# Editing a nanobody against a Flavobacteriaceae lipoprotein

The target is a lipoprotein from Flavobacteriaceae, possibly just one domain of it, and the binder is a nanobody (VHH). All structures and binding effects here are computed, not measured. Numbering runs sequentially along each chain, without an antibody scheme.

Target sequence: MKLFIFIISLILNVNSCTDSNINEDAITVEYSAISRGSYKHISINKKEVTFQKNRNSKALIKPCSDKKWSTIYNILKTIDIPDIPNLKAPSDKRMYDAAAIAKLKITYQDSIYESQSFDHGNPPQEIAELVKEILSITENIE

Starting design: QVQLQESGGGLVQAGGSLRLSCAASGSVYNFSRSGWYRQAPGKQREFVAISRPGRTEYAGSVKGRFTISRDNAKNTVYLQMNSLEPEDTAVYYCNVVWLVIPYWGQGTQVTVSA

Predicted complex (target, then binder):
């Protein structure tokens, strides 16, 4: 009986392994939204969340829970990250002061993948789930 | 590590069809971009087809003749090639991206005779 359980566990572990070539500690995700009257900058890595509401004020720093990081990381795995700079904004209301100017930036080691500007609240579809999850974190900091 | 196994290449008469397959194996079962590239003798490698969630792109020279698709259950990417022309003769390479890491197959030869 133990041999069958061991064999089943070994087979399942081989099929469910995460790619060991990715250093999760080297990933940083940043979101900013800026208008004439507001400033928001959020930075998330595996260890901490940094939230800044004013470019001249002290950032609020909180630990990043394992659950929150796992959620972010699982979303990141669904995105073609190198293509992020090529994504087109769905709207341009930010040019008429209707929306804050937003950007998403992902850093992996020395490589930076930064989106073009888009309207806060209306990201390119490909990053929308990520942006939503990043913003959900600030609901408890303020 | 991801390993890519390409198959389905070979010799075909002009006007014929081939279906290329690229089976991904190893530690990653999902990838955010898959694609096919080709390299004819003496030419640079060129884009053929790319598939991302919600968006598929084709090179102008193959649009309407080639179709990229994926079977998630088999972790396999396909290129259906119809109405083949001698100019389609090349080594075809599978490419997938997981997070920021690109993975490439070894290539499969496609030869289209007049």

The starting design sits across an acidic patch and a largely nonpolar one. At the first, binder Arg33 forms a salt bridge with target Asp80, Arg52 with Asp80 and Asp83, and Arg55 with Asp83 and Glu126. Binder Ser32 hydrogen-bonds to the backbone of target Ile79. At the second, the binder's CDR3 residues Trp98, Leu99, Val100 and Ile101 cover target Ile22, Tyr73, Lys77, Ile81, Tyr108 and Tyr113, with Trp98 also reaching Asp19.

Each step edits the parent sequence, meaning the best binder so far, and is compared with it.

## Step 1: R52Y and L99M

In CDR2, Arg52 pairs with target Asp80 and Asp83. In CDR3, Leu99 rests against target Ile22, Tyr73, Lys77 and Ile81. Relative to the parent sequence, these edits are likely detrimental to binding, and both are dropped.

The variant cannot be placed reliably on the target. Tyrosine lacks the charge for salt bridges, a plausible cause, but methionine may contribute too.

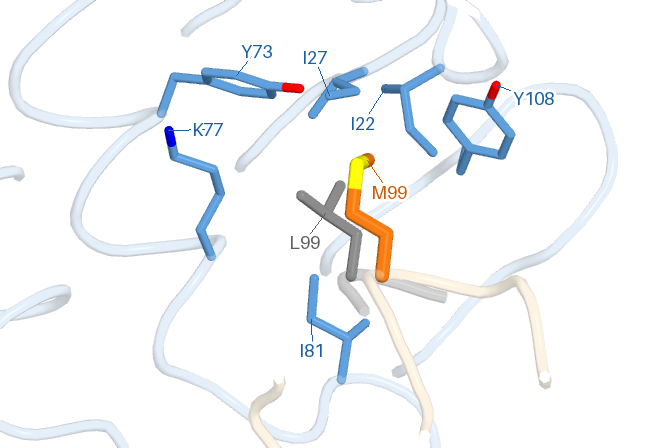
L99M overlaid on the parent's pose near target Ile22, Tyr73, Lys77 and Ile81, with the old side chain gray, the new one orange and target residues blue. These views use one predicted model apiece and draw its polar contacts as dashes; some don't hold up in repeat predictions, and the text doesn't count them.

## Step 2: V100A and I101A

In CDR3, Val100 contacts target Ile81, Tyr108 and Tyr113, while Ile101 meets target Ile22. The binder with both alanines is predicted to be a far weaker hit, so the parent sequence stays.

No dependable pose emerges. Two methyl groups are probably too small to cover this nonpolar surface, though the two losses cannot be separated.

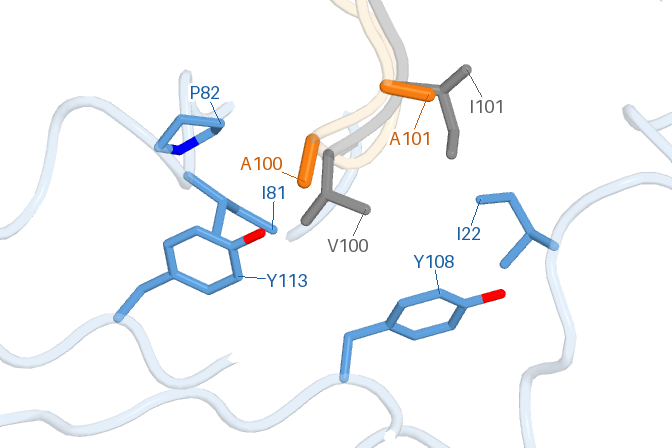
V100A and I101A overlaid on the parent's pose, with target Ile22, Ile81, Tyr108 and Tyr113.

## Step 3: V100L and Y103H

Val100 lies against target Ile81, Tyr108 and Tyr113, whereas Tyr103, later in CDR3, only grazes target Asn21. The takeaway for this pair: predicted binding deteriorates sharply. Neither edit is kept.

The modelled placement is uncertain. Leucine may be too long for the space valine fills, but an effect of histidine cannot be excluded.

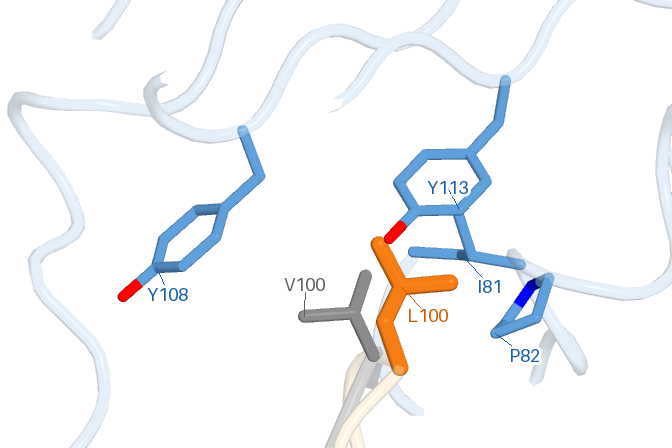
V100L overlaid on the parent's pose, with target Ile81, Pro82, Tyr108 and Tyr113.

## Step 4: V28D and G54F

Val28 in CDR1 brushes target Cys17 and Asp19, and Gly54 in CDR2 has no consistent partner. Together the edits are likely beneficial for binding, and both enter the parent sequence.

Binder Phe54 now lies against target Gln125 and Glu126, while Asp28 makes no lasting contact. The added surface at position 54 is the more obvious explanation, although neither edit is tested alone.

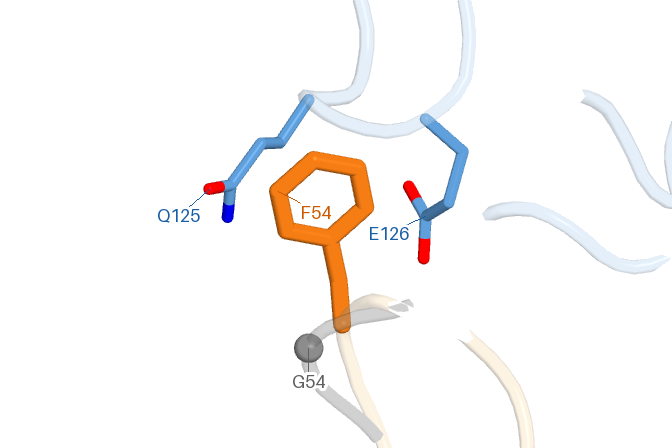
G54F beside target Gln125 and Glu126.

## Step 5: W98I and L99T

In the parent's CDR3, Trp98 leans on target Lys77, and Leu99 contacts target Ile22, Tyr73, Leu76, Lys77 and Ile81. The edited binder is modelled as a weaker hit and is set aside.

Ile98 only skims target Ile22, which is also the sole partner left to Thr99. Binder Val100 loses target Tyr113 as well. Smaller side chains, one of them polar, appear to loosen the loop's fit.

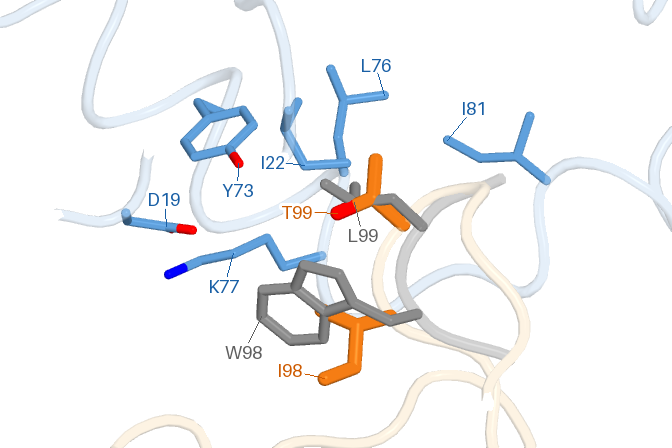
W98I and L99T among target Ile22, Tyr73, Leu76, Lys77 and Ile81.

## Step 6: F54G and W98P

Binder Phe54 covers target Gln125 and Glu126, and Trp98 meets target Lys77. The computed takeaway is that binding deteriorates greatly, so the parent sequence stands.

Gly54 has no stable contact, Pro98 lightly brushes target Leu76, Lys77 and Ile79, and binder Leu99 loses target Tyr73. Removing both aromatic side chains probably costs buried surface, and proline may also distort CDR3.

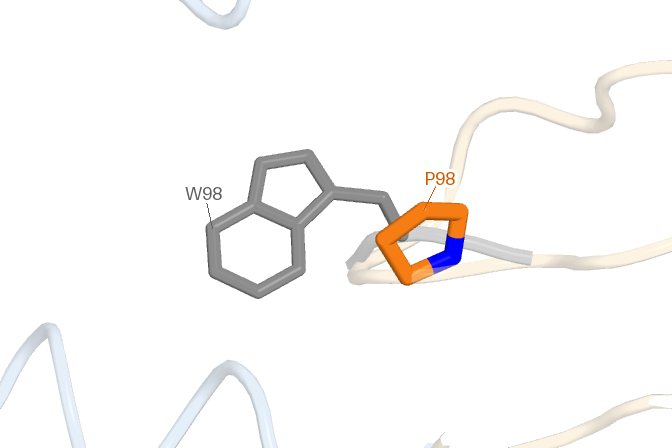
W98P with the parent overlaid on the variant's pose, and no target residue near enough to draw.

## Step 7: Y29I

Tyr29 in CDR1 makes only glancing contact with target Asp19. Relative to the parent sequence, Y29I is likely neutral for binding, and it is not adopted.

Ile29 finds no steady partner, suggesting that the tyrosine's contact contributes little.

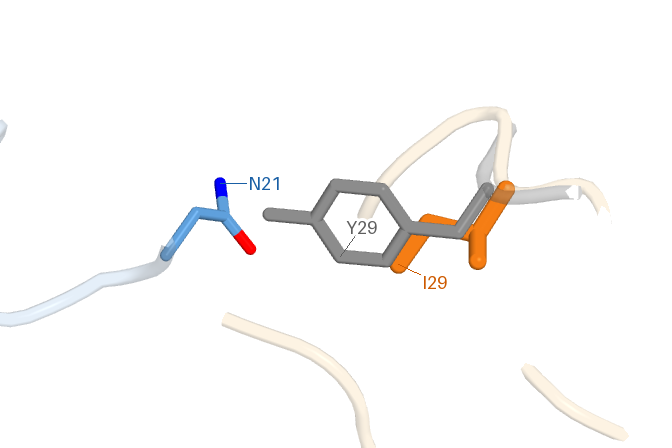
Y29I near target Asn21, with the parent overlaid on the variant's pose.

## Step 8: Y29G

This edit removes the same side chain, at the fringe of target Asp19, altogether. The binder with Y29G is predicted to be a comparable hit, and Tyr29 stays.

Gly29 also holds no regular contact. With aromatic, branched and absent side chains performing alike, this position seems to lie outside the working interface.

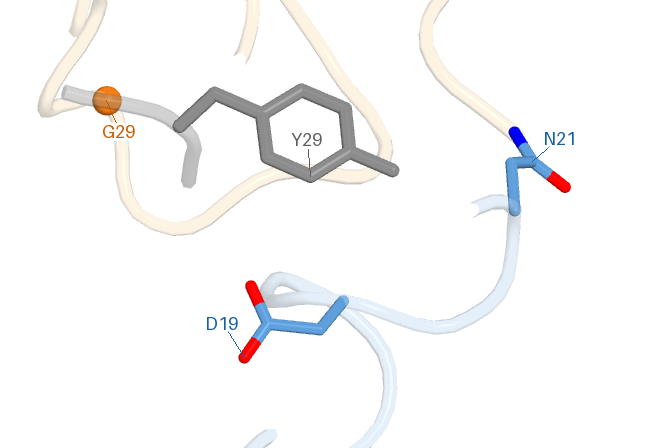
Y29G near target Asp19 and Asn21.

## Step 9: R52L and Y103F

Binder Arg52 bridges target Asp80 and Asp83, while Tyr103 just reaches target Asn21. The takeaway here is a large predicted loss of binding, and both edits are discarded.

Leu52 still touches target Asp80 but forms no salt bridge, and Phe103 grazes target Ser20. Losing a positive charge beside two carboxylates seems more costly than losing a peripheral hydroxyl, though the pairing leaves this unproven.

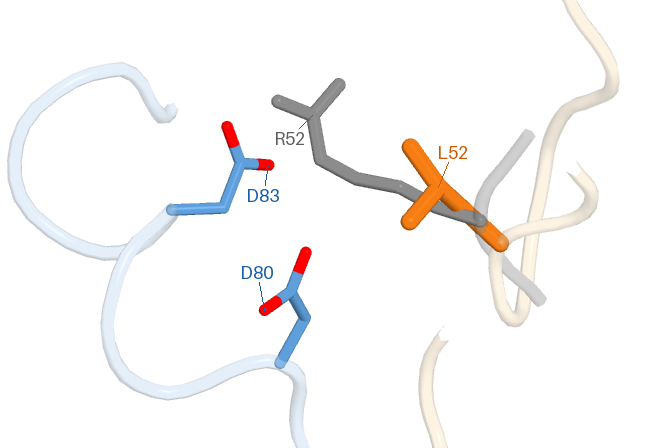
R52L beside target Asp80 and Asp83.

## Step 10: L99R

Binder Leu99 nestles among target Ile22, Tyr73, Leu76, Lys77 and Ile81. L99R is likely very detrimental to binding, and the parent sequence is unchanged.

The variant has no trustworthy pose. A long, charged side chain is probably hard to bury in this mostly nonpolar site, especially next to a lysine.

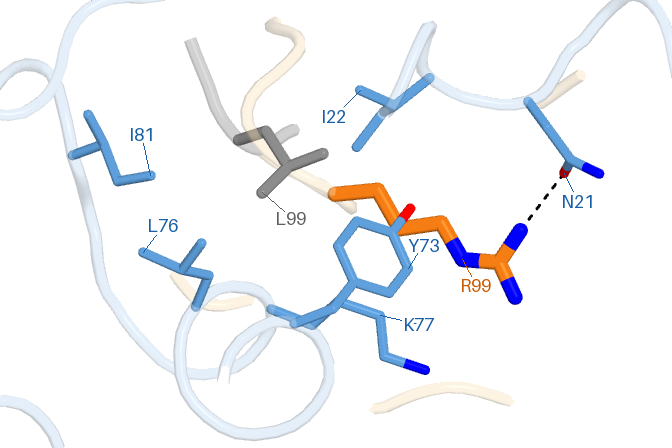
L99R with target Ile22, Tyr73, Leu76, Lys77 and Ile81.

## Step 11: P53R

Pro53 in CDR2 makes faint contact with target Thr78. The binder with P53R is computed to be a stronger hit and becomes the parent sequence.

Arg53 hydrogen-bonds to target Thr78 and forms a salt bridge with target Glu129. Its reach and charge plausibly extend the pairing with the acidic patch, and removing proline may also relax the loop.

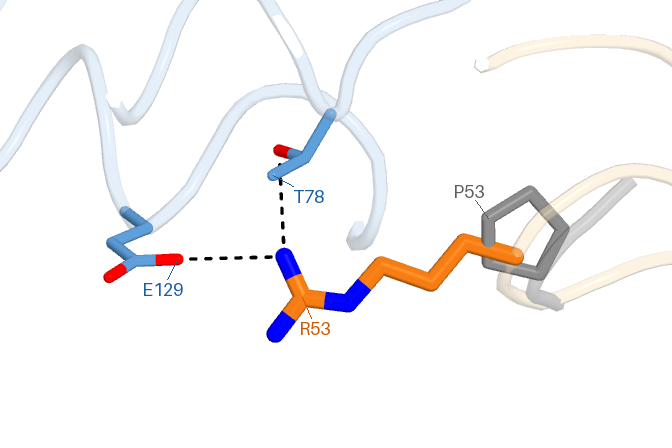
P53R with target Thr78 and Glu129.

## Step 12: R52E and R53L

Binder Arg52 pairs with target Asp80 and Asp83, and Arg53 with target Thr78 and Glu129. The takeaway for these edits: modelled binding deteriorates severely. Both arginines stay.

No reliable placement is found. Glutamate at position 52 would probably repel the aspartates, and leucine at 53 can supply neither of arginine's polar interactions.

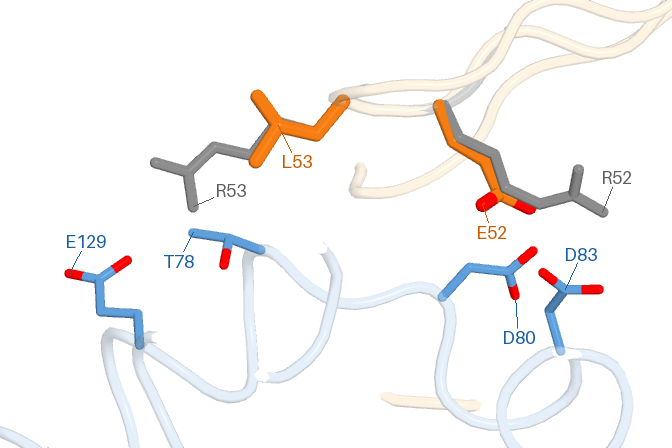
R52E and R53L overlaid on the parent's pose, with target Thr78, Asp80, Asp83 and Glu129.

## Step 13: L99H

In the current parent sequence, Leu99 contacts target Ile22, Tyr73, Leu76 and Lys77. L99H is expected to be strongly detrimental to binding and is rejected.

His99 retains all those partners except Leu76, so the contacts alone hardly explain so large a drop. The cost may lie in burying a polar ring on a nonpolar surface.

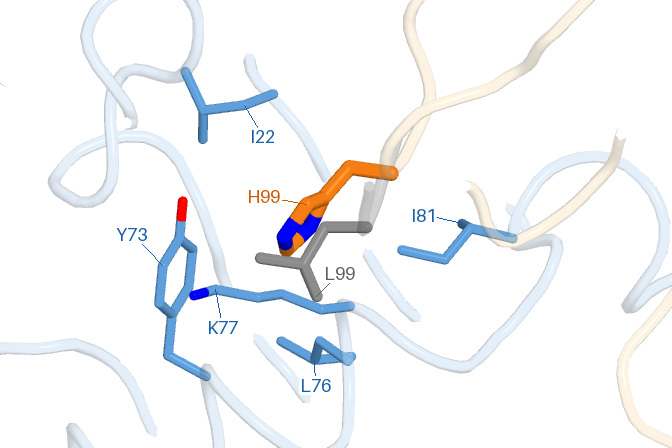
L99H among target Ile22, Tyr73, Leu76, Lys77 and Ile81.

## Step 14: L99V and I101L

Binder Leu99 sits against target Ile22, Tyr73, Leu76 and Lys77, sharing Ile22 with binder Ile101. The edited binder is a stronger predicted hit, and both edits are carried forward.

Val99 gives up only target Leu76. Leu101 keeps target Ile22 and adds Tyr108, and binder Val97 gains target Pro82. The loop appears to settle more favorably while staying hydrophobic, and the credit belongs to the pair.

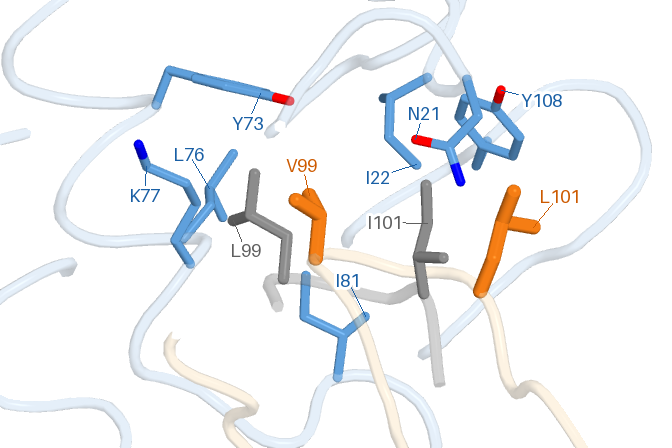
L99V and I101L with target Ile22, Tyr73, Leu76, Lys77 and Tyr108.

## Step 15: F54L

The ring of binder Phe54 rests on target Gln125 and Glu126. The takeaway for F54L: predicted binding holds steady. The parent sequence keeps phenylalanine.

Leu54 touches the same residues, so a ring seems unnecessary. Binder Arg53 loses its hydrogen bond to target Thr78 and its salt bridge with Glu129, and the contacts do not explain why this carries no evident cost.

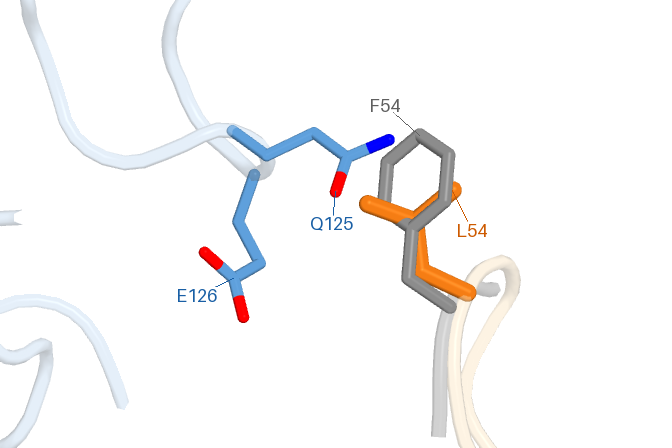
F54L beside target Gln125 and Glu126.

## Step 16: S32D and F54V

Ser32 in CDR1 fits against target Thr78 and Ile79, hydrogen-bonding to the latter's backbone. Phe54 meets target Gln125 and Glu126. These edits are likely highly detrimental to binding, and neither is retained.

The pose is too uncertain to assign contacts. Aspartate may disrupt the hydrogen bond and bring negative charge near target Asp80. Position 54 tolerates leucine, which points toward S32D, but the shorter valine could also matter.

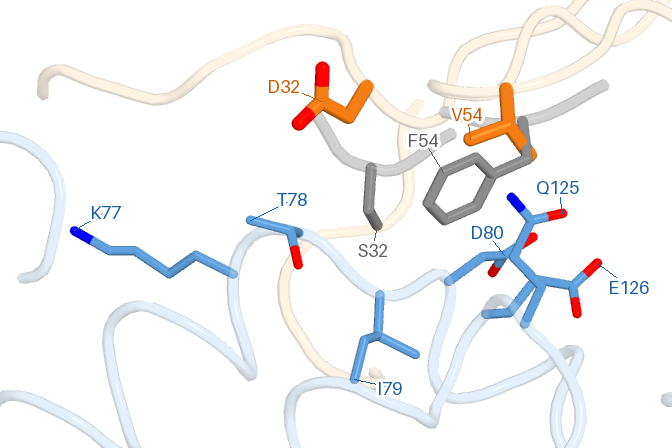
S32D and F54V overlaid on the parent's pose, with target Thr78, Ile79, Asp80, Gln125 and Glu126.

## Step 17: R33I

Arg33 in CDR1 forms a salt bridge with target Asp80. The binder with R33I is predicted to be a weaker hit, so arginine remains.

Ile33 touches target Ile79 and Asp80 without pairing charges. Binder Ser32 loses target Ile79, including the hydrogen bond, and Val97 loses target Pro82, although Leu101 gains target Asn21. The salt bridge may help hold the surrounding interface in register.

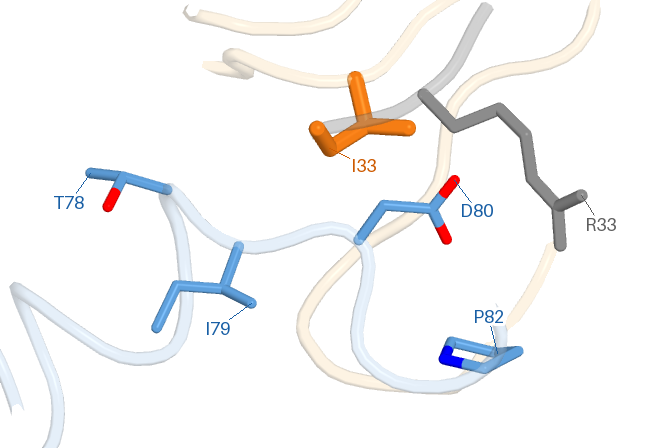
R33I with target Thr78, Ile79, Asp80 and Pro82.

## Step 18: F54H

Binder Phe54, against target Gln125 and Glu126, gives way to a smaller, more polar ring. The computed takeaway is that binding stays about level, and the parent sequence is retained.

His54 keeps both partners. This site seems to accept varied chemistry, provided the side chain is large enough to reach them.

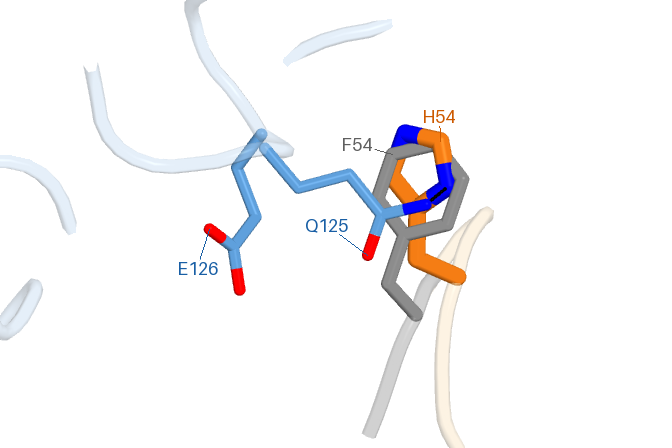
F54H beside target Gln125 and Glu126.

## The resulting design

The best design is the one from step 14, carrying V28D, P53R, G54F, L99V and I101L. It is predicted to bind far better than the start, and its interface is modelled with confidence.

Final sequence: QVQLQESGGGLVQAGGSLRLSCAASGSDYNFSRSGWYRQAPGKQREFVAISRRFRTEYAGSVKGRFTISRDNAKNTVYLQMNSLEPEDTAVYYCNVVWVVLPYWGQGTQVTVSA

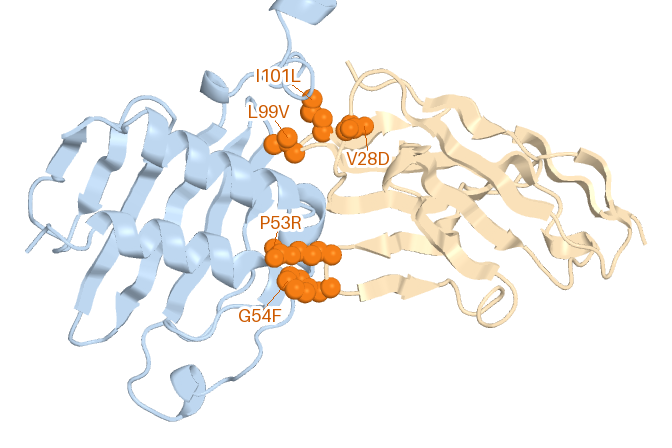
The whole final complex, with the target pale blue, the binder pale orange and side chains that differ from the start as orange spheres.

## What this target wants from a binder

At the acidic patch, the predictions favor arginines at binder positions 33, 52, 53 and 55, facing target Asp80, Asp83, Glu126 and Glu129. Single edits support 33 and 53, paired edits support 52, and the case for 55 rests on contacts alone. A small hydrogen-bonding serine at 32 suits the backbone of target Ile79. Position 54 accepts phenylalanine, leucine or histidine against target Gln125 and Glu126.

At the nonpolar patch, they favor a closely fitted, hydrophobic CDR3. Binder Val97, Trp98, Val99, Val100 and Leu101 cover target Ile22, Tyr73, Lys77, Ile81, Pro82, Tyr108 and Tyr113. Hydrophobicity alone may not suffice, since variants with Met99 or Leu100 fare worse, each alongside another edit.

The predictions argue against charged or polar residues at binder position 99, trimming 100 and 101 together to alanine, and replacing the interface arginines. On evidence from paired edits, they also disfavor losing Trp98 or placing acidic residues at 32 or 52. Position 29 appears to matter little.